The starting design was an 80-residue minibinder that laid two helices against an HTH iclR-type domain-containing protein from Gammaproteobacteria. All structures and binding effects described here were computed, and none were measured.

Target sequence: MGKRRLAWQFLCLCHAREHDFSAEQVAQAVGMNSENARIFLALLNKAGRLERVWQGRGALSHRYRLLDASPLPLFKRKQPRKQPLVHQRIWNSVRILRMFTVAEVAATARASEITTRRYLRALERSRLLRVVNREEGRVLYRLNLDSGTEPPQVKPGGVYVPSRQQLYPYREEL

Starting binder sequence: SSEEERRREEERIANIAFDVFLDLSAFAGKYGGDDDIFRILQFMMDLHARLKRGEISARQALRQMEEFAANAMREIRARQ

Structure prediction before any mutation:
Amino acid sequence: MGKRRLAWQFLCLCHAREHDFSAEQVAQAVGMNSENARIFLALLNKAGRLERVWQGRGALSHRYRLLDASPLPLFKRKQPRKQPLVHQRIWNSVRILRMFTVAEVAATARASEITTRRYLRALERSRLLRVVNREEGRVLYRLNLDSGTEPPQVKPGGVYVPSRQQLYPYREEL
Amino acid sequence: SSEEERRREEERIANIAFDVFLDLSAFAGKYGGDDDIFRILQFMMDLHARLKRGEISARQALRQMEEFAANAMREIRARQ
Repeated sequence: MGKRRLAWQFLCLCHAREHDFSAEQVAQAVGMNSENARIFLALLNKAGRLERVWQGRGALSHRYRLLDASPLPLFKRKQPRKQPLVHQRIWNSVRILRMFTVAEVAATARASEITTRRYLRALERSRLLRVVNREEGRVLYRLNLDSGTEPPQVKPGGVYVPSRQQLYPYREEL
Repeated sequence: SSEEERRREEERIANIAFDVFLDLSAFAGKYGGDDDIFRILQFMMDLHARLKRGEISARQALRQMEEFAANAMREIRARQ
């Protein structure tokens, strides 16, 4: 997202100087992946904002000119299917499983292990979960406090439980 | 007329400054990092705005662009 805004700025500079450009020039000028630059220029071309001034051949890319530097509507990313937020899915899994590993919750919640581990650790640091067992890099957790359907919210210094309107601070680290 | 000649010369000089920017952008894209690229774009956008508002002449813009480019290239090369 930020790279496309920089790319647009670069194109407007080119437009002000009546200078054409290629996808490679855009990619270099804004630190964008060449494929992403080609995709962005294709979108602008489809929107009628570019004119191809030279057709590329072989390894040589097409060259374009920006026709209109008026403000560009944000290109919308295709929206993913609506799903509960990842913490809601993890919390649902925790309440169902009651005793679990990171891998079990990640699989059930269809969340990455990294995201799951981070959230479960925050809940454990606030004593909403407790560690039951540790075996060779595998941590078994148990749910200590079932605060209901709303997921606890990670905050600076602890975890806020909306149903109790209470922040559960992280235990002191040594 | 001399006004038209002056306007055409200002345009030629501004185009030279833009060419320096393009060369610097290519250099930074190849040898620099994201921070270098951002600085170059922000500098050029500010330079363009100042030139458009009449706050600097095309010759001042070229001198400033050349100085900025020389400094940026030196810094990038020093990190190699």

The binder covered a largely nonpolar patch near the target's N terminus. From binder helix 1, F18, F21 and L22 together rested against target F10, L13, C14, R17 and H19, while binder S25 met target A29. From helix 2, binder I37, F38, L41, M44, M45 and H48 lay across target L6, Q9, F10, L13 and V30. Polar contacts flanked this patch. At one end, binder E11 formed a salt bridge and binder N15 a hydrogen bond with target R17. At the other, binder D34 paired with target K3.

Each variant was built from and compared with the template, meaning the best design up to that point. The starting design was the first template.

## Variant 1: positions 18 and 21

The mutations were F to L at position 18 and F to M at position 21. Their predicted effect on binding was a large reduction. In the template, binder F18 lay against target L13, C14, R17 and H19, and binder F21 against target F10 and L13. The variant could not be placed reliably on the target. Both replacements were still hydrophobic, which suggested that the broad aromatic rings mattered for their shape, although the two losses could not be separated. The template was retained.

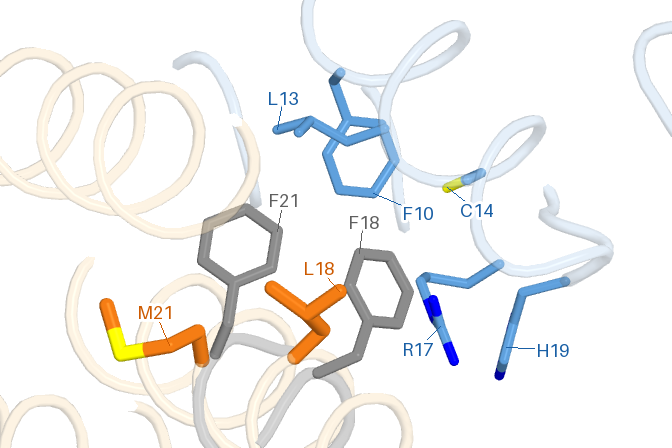
F to L at 18 and F to M at 21, laid onto the earlier pose near target F10, L13, C14, R17 and H19, with old side chains gray, new ones orange and target residues blue. Each close-up shows one of several predicted models, with close polar atoms joined by dashes; the discussion ignores those that don't recur across predictions.

## Variant 2: positions 14, 20, 25 and 41

This variant combined A to V at position 14, V to K at 20, S to L at 25 and L to N at 41. For this binder, the set was predicted to hinder binding. Binder L41 had contacted target L6 and F10, S25 had met target A29, A14 had grazed target R17, and V20 had no consistent partner. No dependable binding mode emerged. A polar amide facing the nonpolar patch was a plausible cost, as was extra bulk at 14 or 25. None of the mutations was kept.

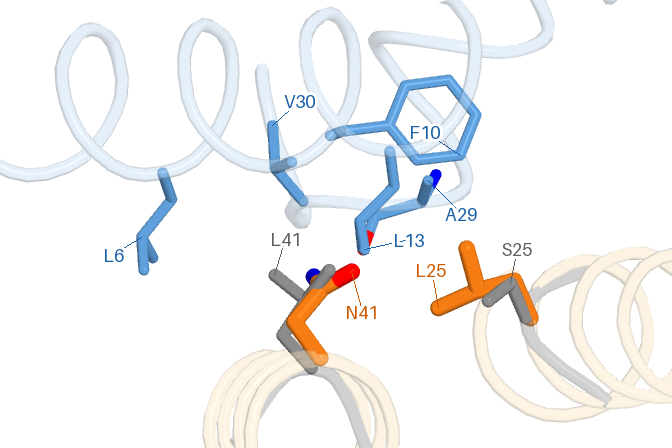
L to N at 41 and S to L at 25, laid onto the earlier pose beside target L6, F10, L13, A29 and V30.

## Variant 3: position 14

For A to I at position 14 alone, the computed call was worse binding. Binder A14, in helix 1, had only brushed target R17, yet replacing it left the complex without a well-defined pose. That slight contact did not explain the loss. Isoleucine may have crowded the space around R17, or its β-branched side chain may have suited the helix less well than alanine. A14 was retained.

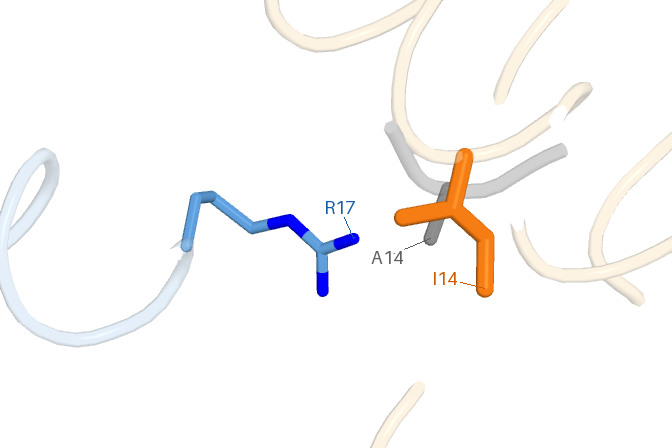
A to I at 14, shown with target R17.

## Variant 4: position 41

The mutation L to F at position 41 was predicted to leave the binder holding the target more tightly. Binder L41, in helix 2, had reached target L6 and F10. F41 kept those contacts and extended to target L13 and V30. The larger, flat ring probably filled nonpolar space that leucine had left open, linking the target's N-terminal helix with the helix carrying V30. Because this was the only mutation, the gain could be assigned to it. The variant became the template.

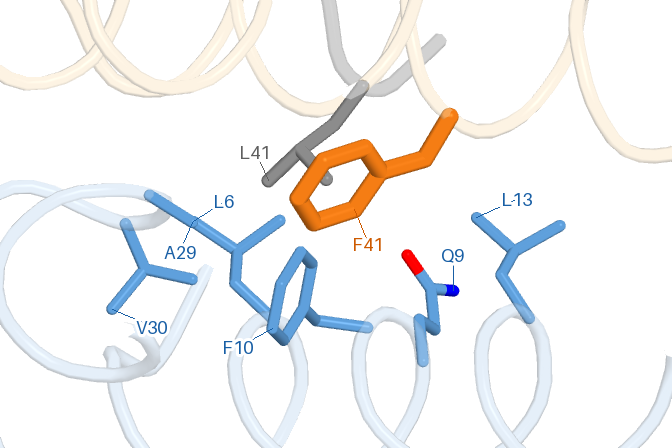
L to F at 41, among target L6, Q9, F10, L13, A29 and V30.

## Variant 5: positions 21 and 26

Changing F to W at position 21 and A to S at position 26 sharply reduced predicted binding. Binder F21 had sat against target F10 and L13, and binder A26 against target Q28. The variant had no trustworthy pose. Together with variant 1, this hinted that position 21 favored the particular size and shape of phenylalanine, but the serine could also have contributed. The template was unchanged.

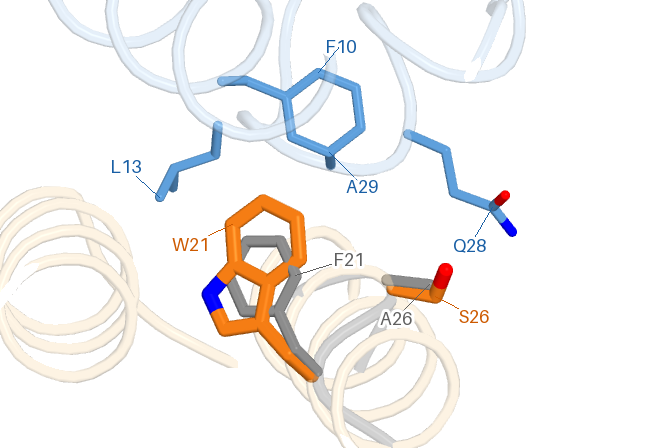
F to W at 21 and A to S at 26, laid onto the earlier pose near target F10, L13, Q28 and A29.

## Variant 6: positions 14 and 22

Here A to V at position 14 was paired with L to F at position 22. The pair was predicted to hinder binding severely. Binder L22 had fitted against target F10 and the loop residue H19, and binder A14 had lain at the edge of target R17. No reliable complex was obtained. A rigid ring may have been too large for the leucine's place, while valine repeated the β-branching seen in variant 3. Both mutations were dropped.

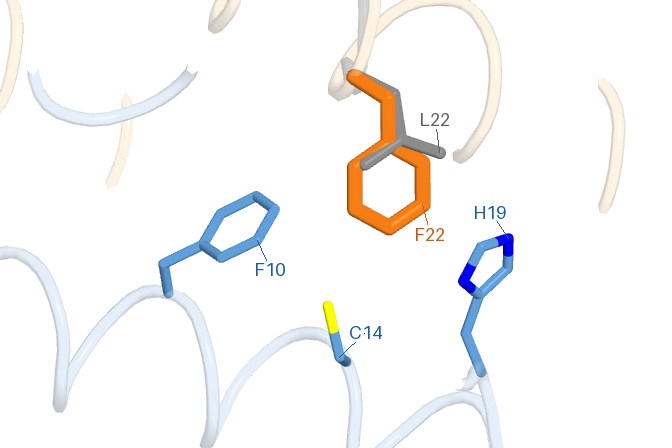
L to F at 22, laid onto the earlier pose beside target F10, C14 and H19.

## Variant 7: positions 18, 26, 29 and 34

The mutations were F to W at position 18, A to W at 26, G to P at 29 and D to L at 34. The computed call was much worse binding. In the template, binder F18 covered target L13, C14, R17 and H19, A26 touched target Q28, and G29 skirted target Q28 through G31. Binder D34 lay against target K3 and L6, forming a salt bridge with K3. The variant's placement was uncertain. Added bulk, a proline within helix 1 and the lost charge were all possible causes, and the template stood.

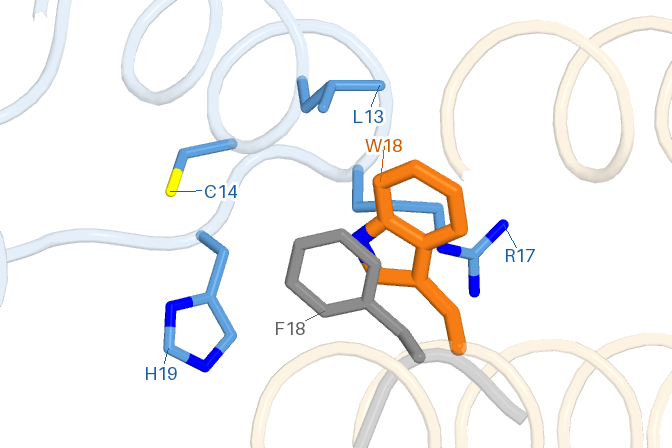
F to W at 18, laid onto the earlier pose against target L13, C14, R17 and H19.

## Variant 8: positions 15 and 38

With N to S at position 15 and F to Q at position 38, the binder was expected to bind the target more tightly. Binder S15 preserved the hydrogen bond that N15 had made to target R17. Binder F38 had leaned on target L6 and Q9, whereas Q38 kept the L6 contact and hydrogen-bonded to Q9. Glutamine plausibly suited this mixed surface, offering methylene groups to the leucine and an amide to the polar neighbor. Neither mutation was tested alone, so that reading remained an inference. Both were carried into the new template.

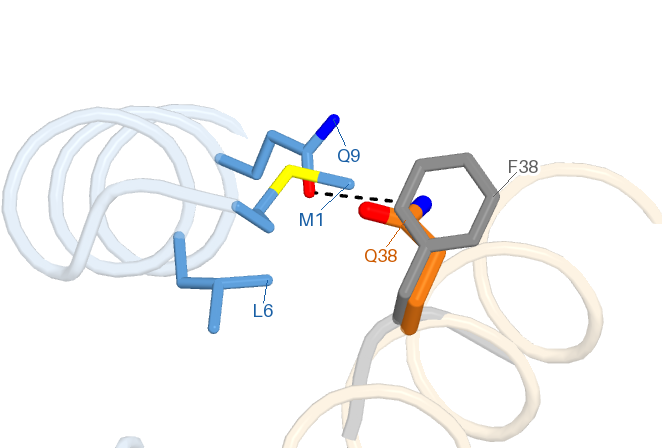
F to Q at 38, shown with target M1, L6 and Q9.

## Variant 9: position 44

Changing M to Y at position 44 did essentially nothing to predicted binding. Binder M44, in helix 2, had contacted target L13, and Y44 reached both L13 and R17. Elsewhere, however, the hydrogen bond between binder Q38 and target Q9 disappeared. The gain and the loss may have offset each other, so a wider reach at one position did not amount to a better design. M44 was retained.

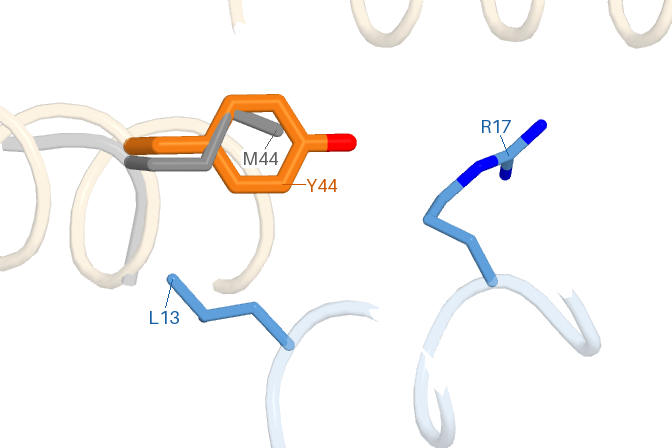
M to Y at 44, beside target L13 and R17.

## Variant 10: positions 14, 18, 22 and 48

This variant carried A to V at position 14, F to M at 18, L to F at 22 and H to V at 48. For this binder, the combination was predicted to hinder binding greatly. It repeated the mutations of variant 6, removed the binder F18 ring from target L13, C14, R17 and H19, and shortened binder H48, which by then touched target A16. No credible pose resulted. Since the mutations at 14 and 22 had already fared badly together, little could be learned about the other two. The template was kept.

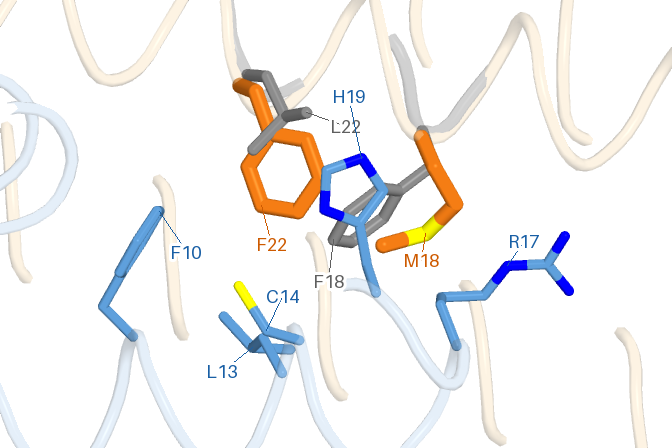
L to F at 22 and F to M at 18, laid onto the earlier pose near target F10, L13, C14, R17 and H19.

## Variant 11: positions 11 and 41

For E to R at position 11 with F to K at position 41, the computed call was far worse binding. Binder E11 had formed a salt bridge with target R17, and binder F41 had nestled among target L6, Q9, F10, L13 and V30. The variant moved to a different site, where K41 lay against target L97 and formed a salt bridge with target E104, while R11 only just reached target R110. The original site probably disfavored both a positive charge facing R17 and a charge within its nonpolar patch. The variant was not adopted.

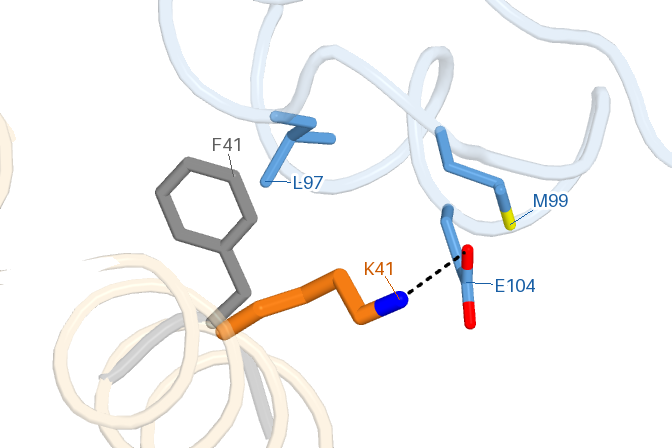
F to K at 41, with the old binder laid onto the new pose near target L97, M99 and E104.

## Variant 12: position 34

The single mutation D to I at position 34 was predicted to leave the binder holding the target far less tightly. Binder D34, in helix 2, had combined a salt bridge to target K3 with a contact to target L6. I34 kept only the L6 contact, and binder Q38 also lost its hydrogen bond to target Q9. Nonpolar contact apparently could not replace the polar pairing at this edge of the interface. D34 was retained.

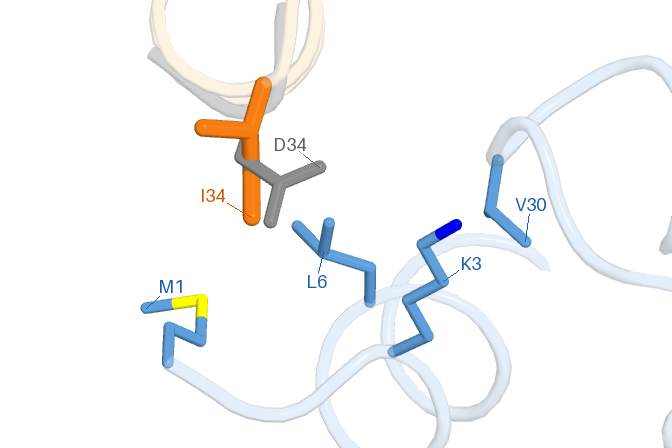
D to I at 34, shown with target M1, K3, L6 and V30.

## Variant 13: positions 15 and 41

The mutations S to K at position 15 and F to W at position 41 greatly reduced predicted binding. Binder S15 had hydrogen-bonded to target R17, and binder F41 had occupied the center of the nonpolar patch. The variant did not settle into a reliable pose. Lysine may have repelled R17, and tryptophan may have overfilled a space that accommodated leucine and phenylalanine. Either could have accounted for the result, and neither was kept.

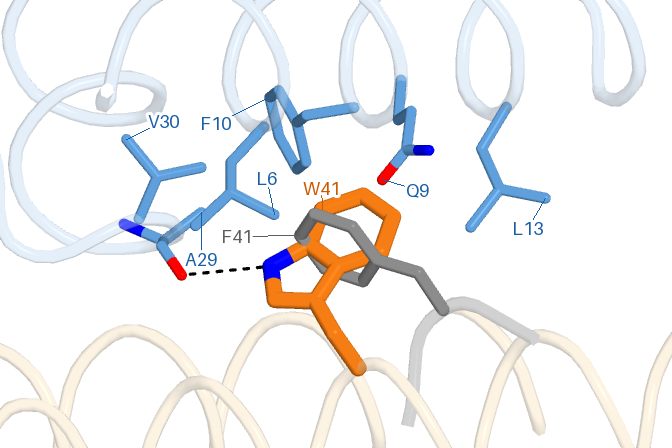
F to W at 41, among target L6, Q9, F10, L13, A29 and V30.

## Variant 14: positions 21 and 41

Here F to L at position 21 accompanied F to N at position 41. The pair was predicted to hinder binding strongly. Both binder rings had contacted target F10 and L13, with F41 also reaching target L6, Q9 and V30. Without them, no convincing binding mode was found. Smaller side chains, one of them polar, probably left the hydrophobic center poorly covered. The template was unchanged.

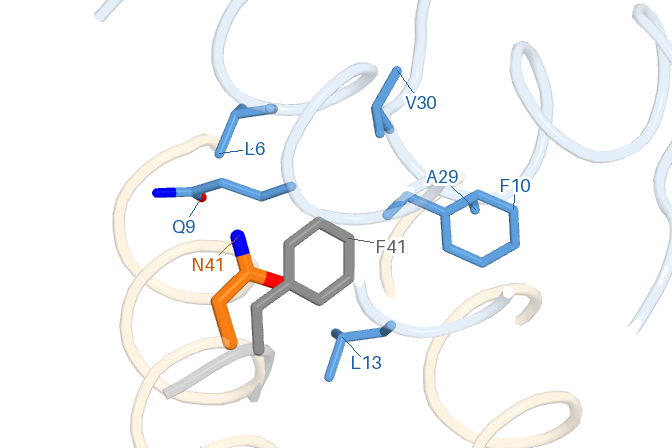
F to N at 41, laid onto the earlier pose among target L6, Q9, F10, L13, A29 and V30.

## Variant 15: positions 25 and 34

For S to N at position 25 with D to E at position 34, the computed call was much worse binding. Binder S25 had rested on target A29, and binder D34 had engaged target K3 and L6. Although both mutations were chemically conservative, the variant could not be positioned with any certainty. Glutamate kept the negative charge, so either side-chain length mattered at 34 or asparagine fitted poorly against A29, or both. Neither mutation was carried forward.

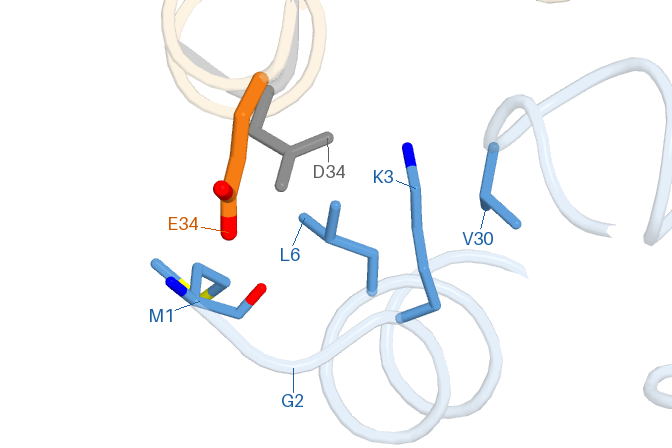
D to E at 34, laid onto the earlier pose near target M1, G2, K3, L6 and V30.

## Variant 16: positions 15, 19, 26 and 46

The mutations were S to N at position 15, D to E at 19, A to P at 26 and D to N at 46. Together they were predicted to leave the binder holding the target more tightly. Binder N15, restored to its starting identity, hydrogen-bonded to target R17 as S15 had. Binder P26 touched target Q28 as A26 had, and positions 19 and 46 had no lasting target contact before or after. The contacts therefore did not explain the gain. Proline may have altered the shape of helix 1, but no single mutation could be credited. All four were kept.

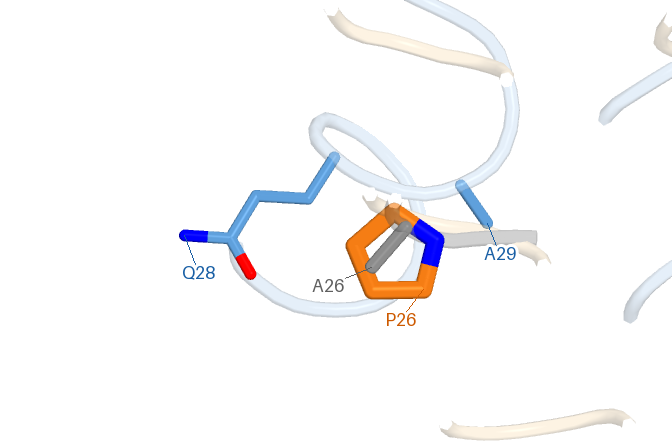
A to P at 26, beside target Q28 and A29.

## The final design

Variant 16 was the best design overall, with a confidently modelled interface and predicted binding far better than that of the start.

Final binder sequence: SSEEERRREEERIANIAFEVFLDLSPFAGKYGGDDDIQRIFQFMMNLHARLKRGEISARQALRQMEEFAANAMREIRARQ

It differed from the starting design by D to E at position 19, A to P at 26, F to Q at 38, L to F at 41 and D to N at 46.

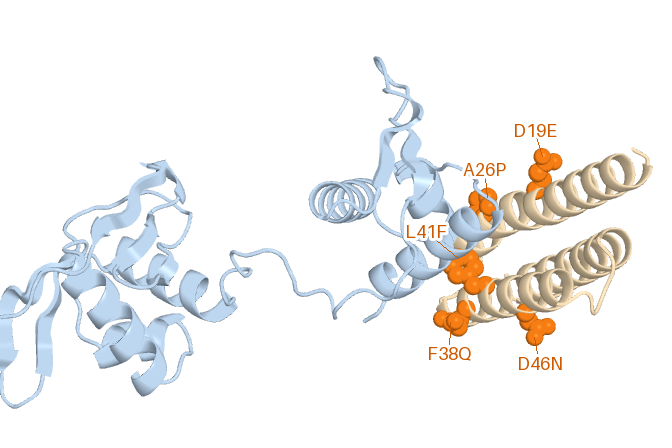
The final complex, with the target pale blue, the binder pale orange and the side chains that differ from the start as orange spheres.

## What the predictions favored

The predictions favored a closely fitted hydrophobic center over target L6, F10, L13 and V30, carried by binder F18, F21, L22 and F41 and supported by I37, M44 and M45. Phenylalanine at 41 was the only gain traced to a single mutation. Variants with polar, charged or larger residues there fared worse, as did all that altered 18, 21 or 22, though always alongside other mutations.

Around that center, the favored designs matched the target's polar groups. Target R17 was met by acidic binder E11 and a small, neutral hydrogen-bonding residue, asparagine or serine, at 15. Target Q9 was met by binder Q38, and target K3 by binder D34, whose replacement with isoleucine was enough to cause a large predicted loss. Binder positions 14 and 25 did best with their small alanine and serine, while 44 tolerated tyrosine and 26 accepted proline.

On this evidence, the features to avoid were β-branched bulk at 14, loss of the aspartate at 34 and, less certainly, positive charge facing target R17 or polar and oversized side chains in the hydrophobic center.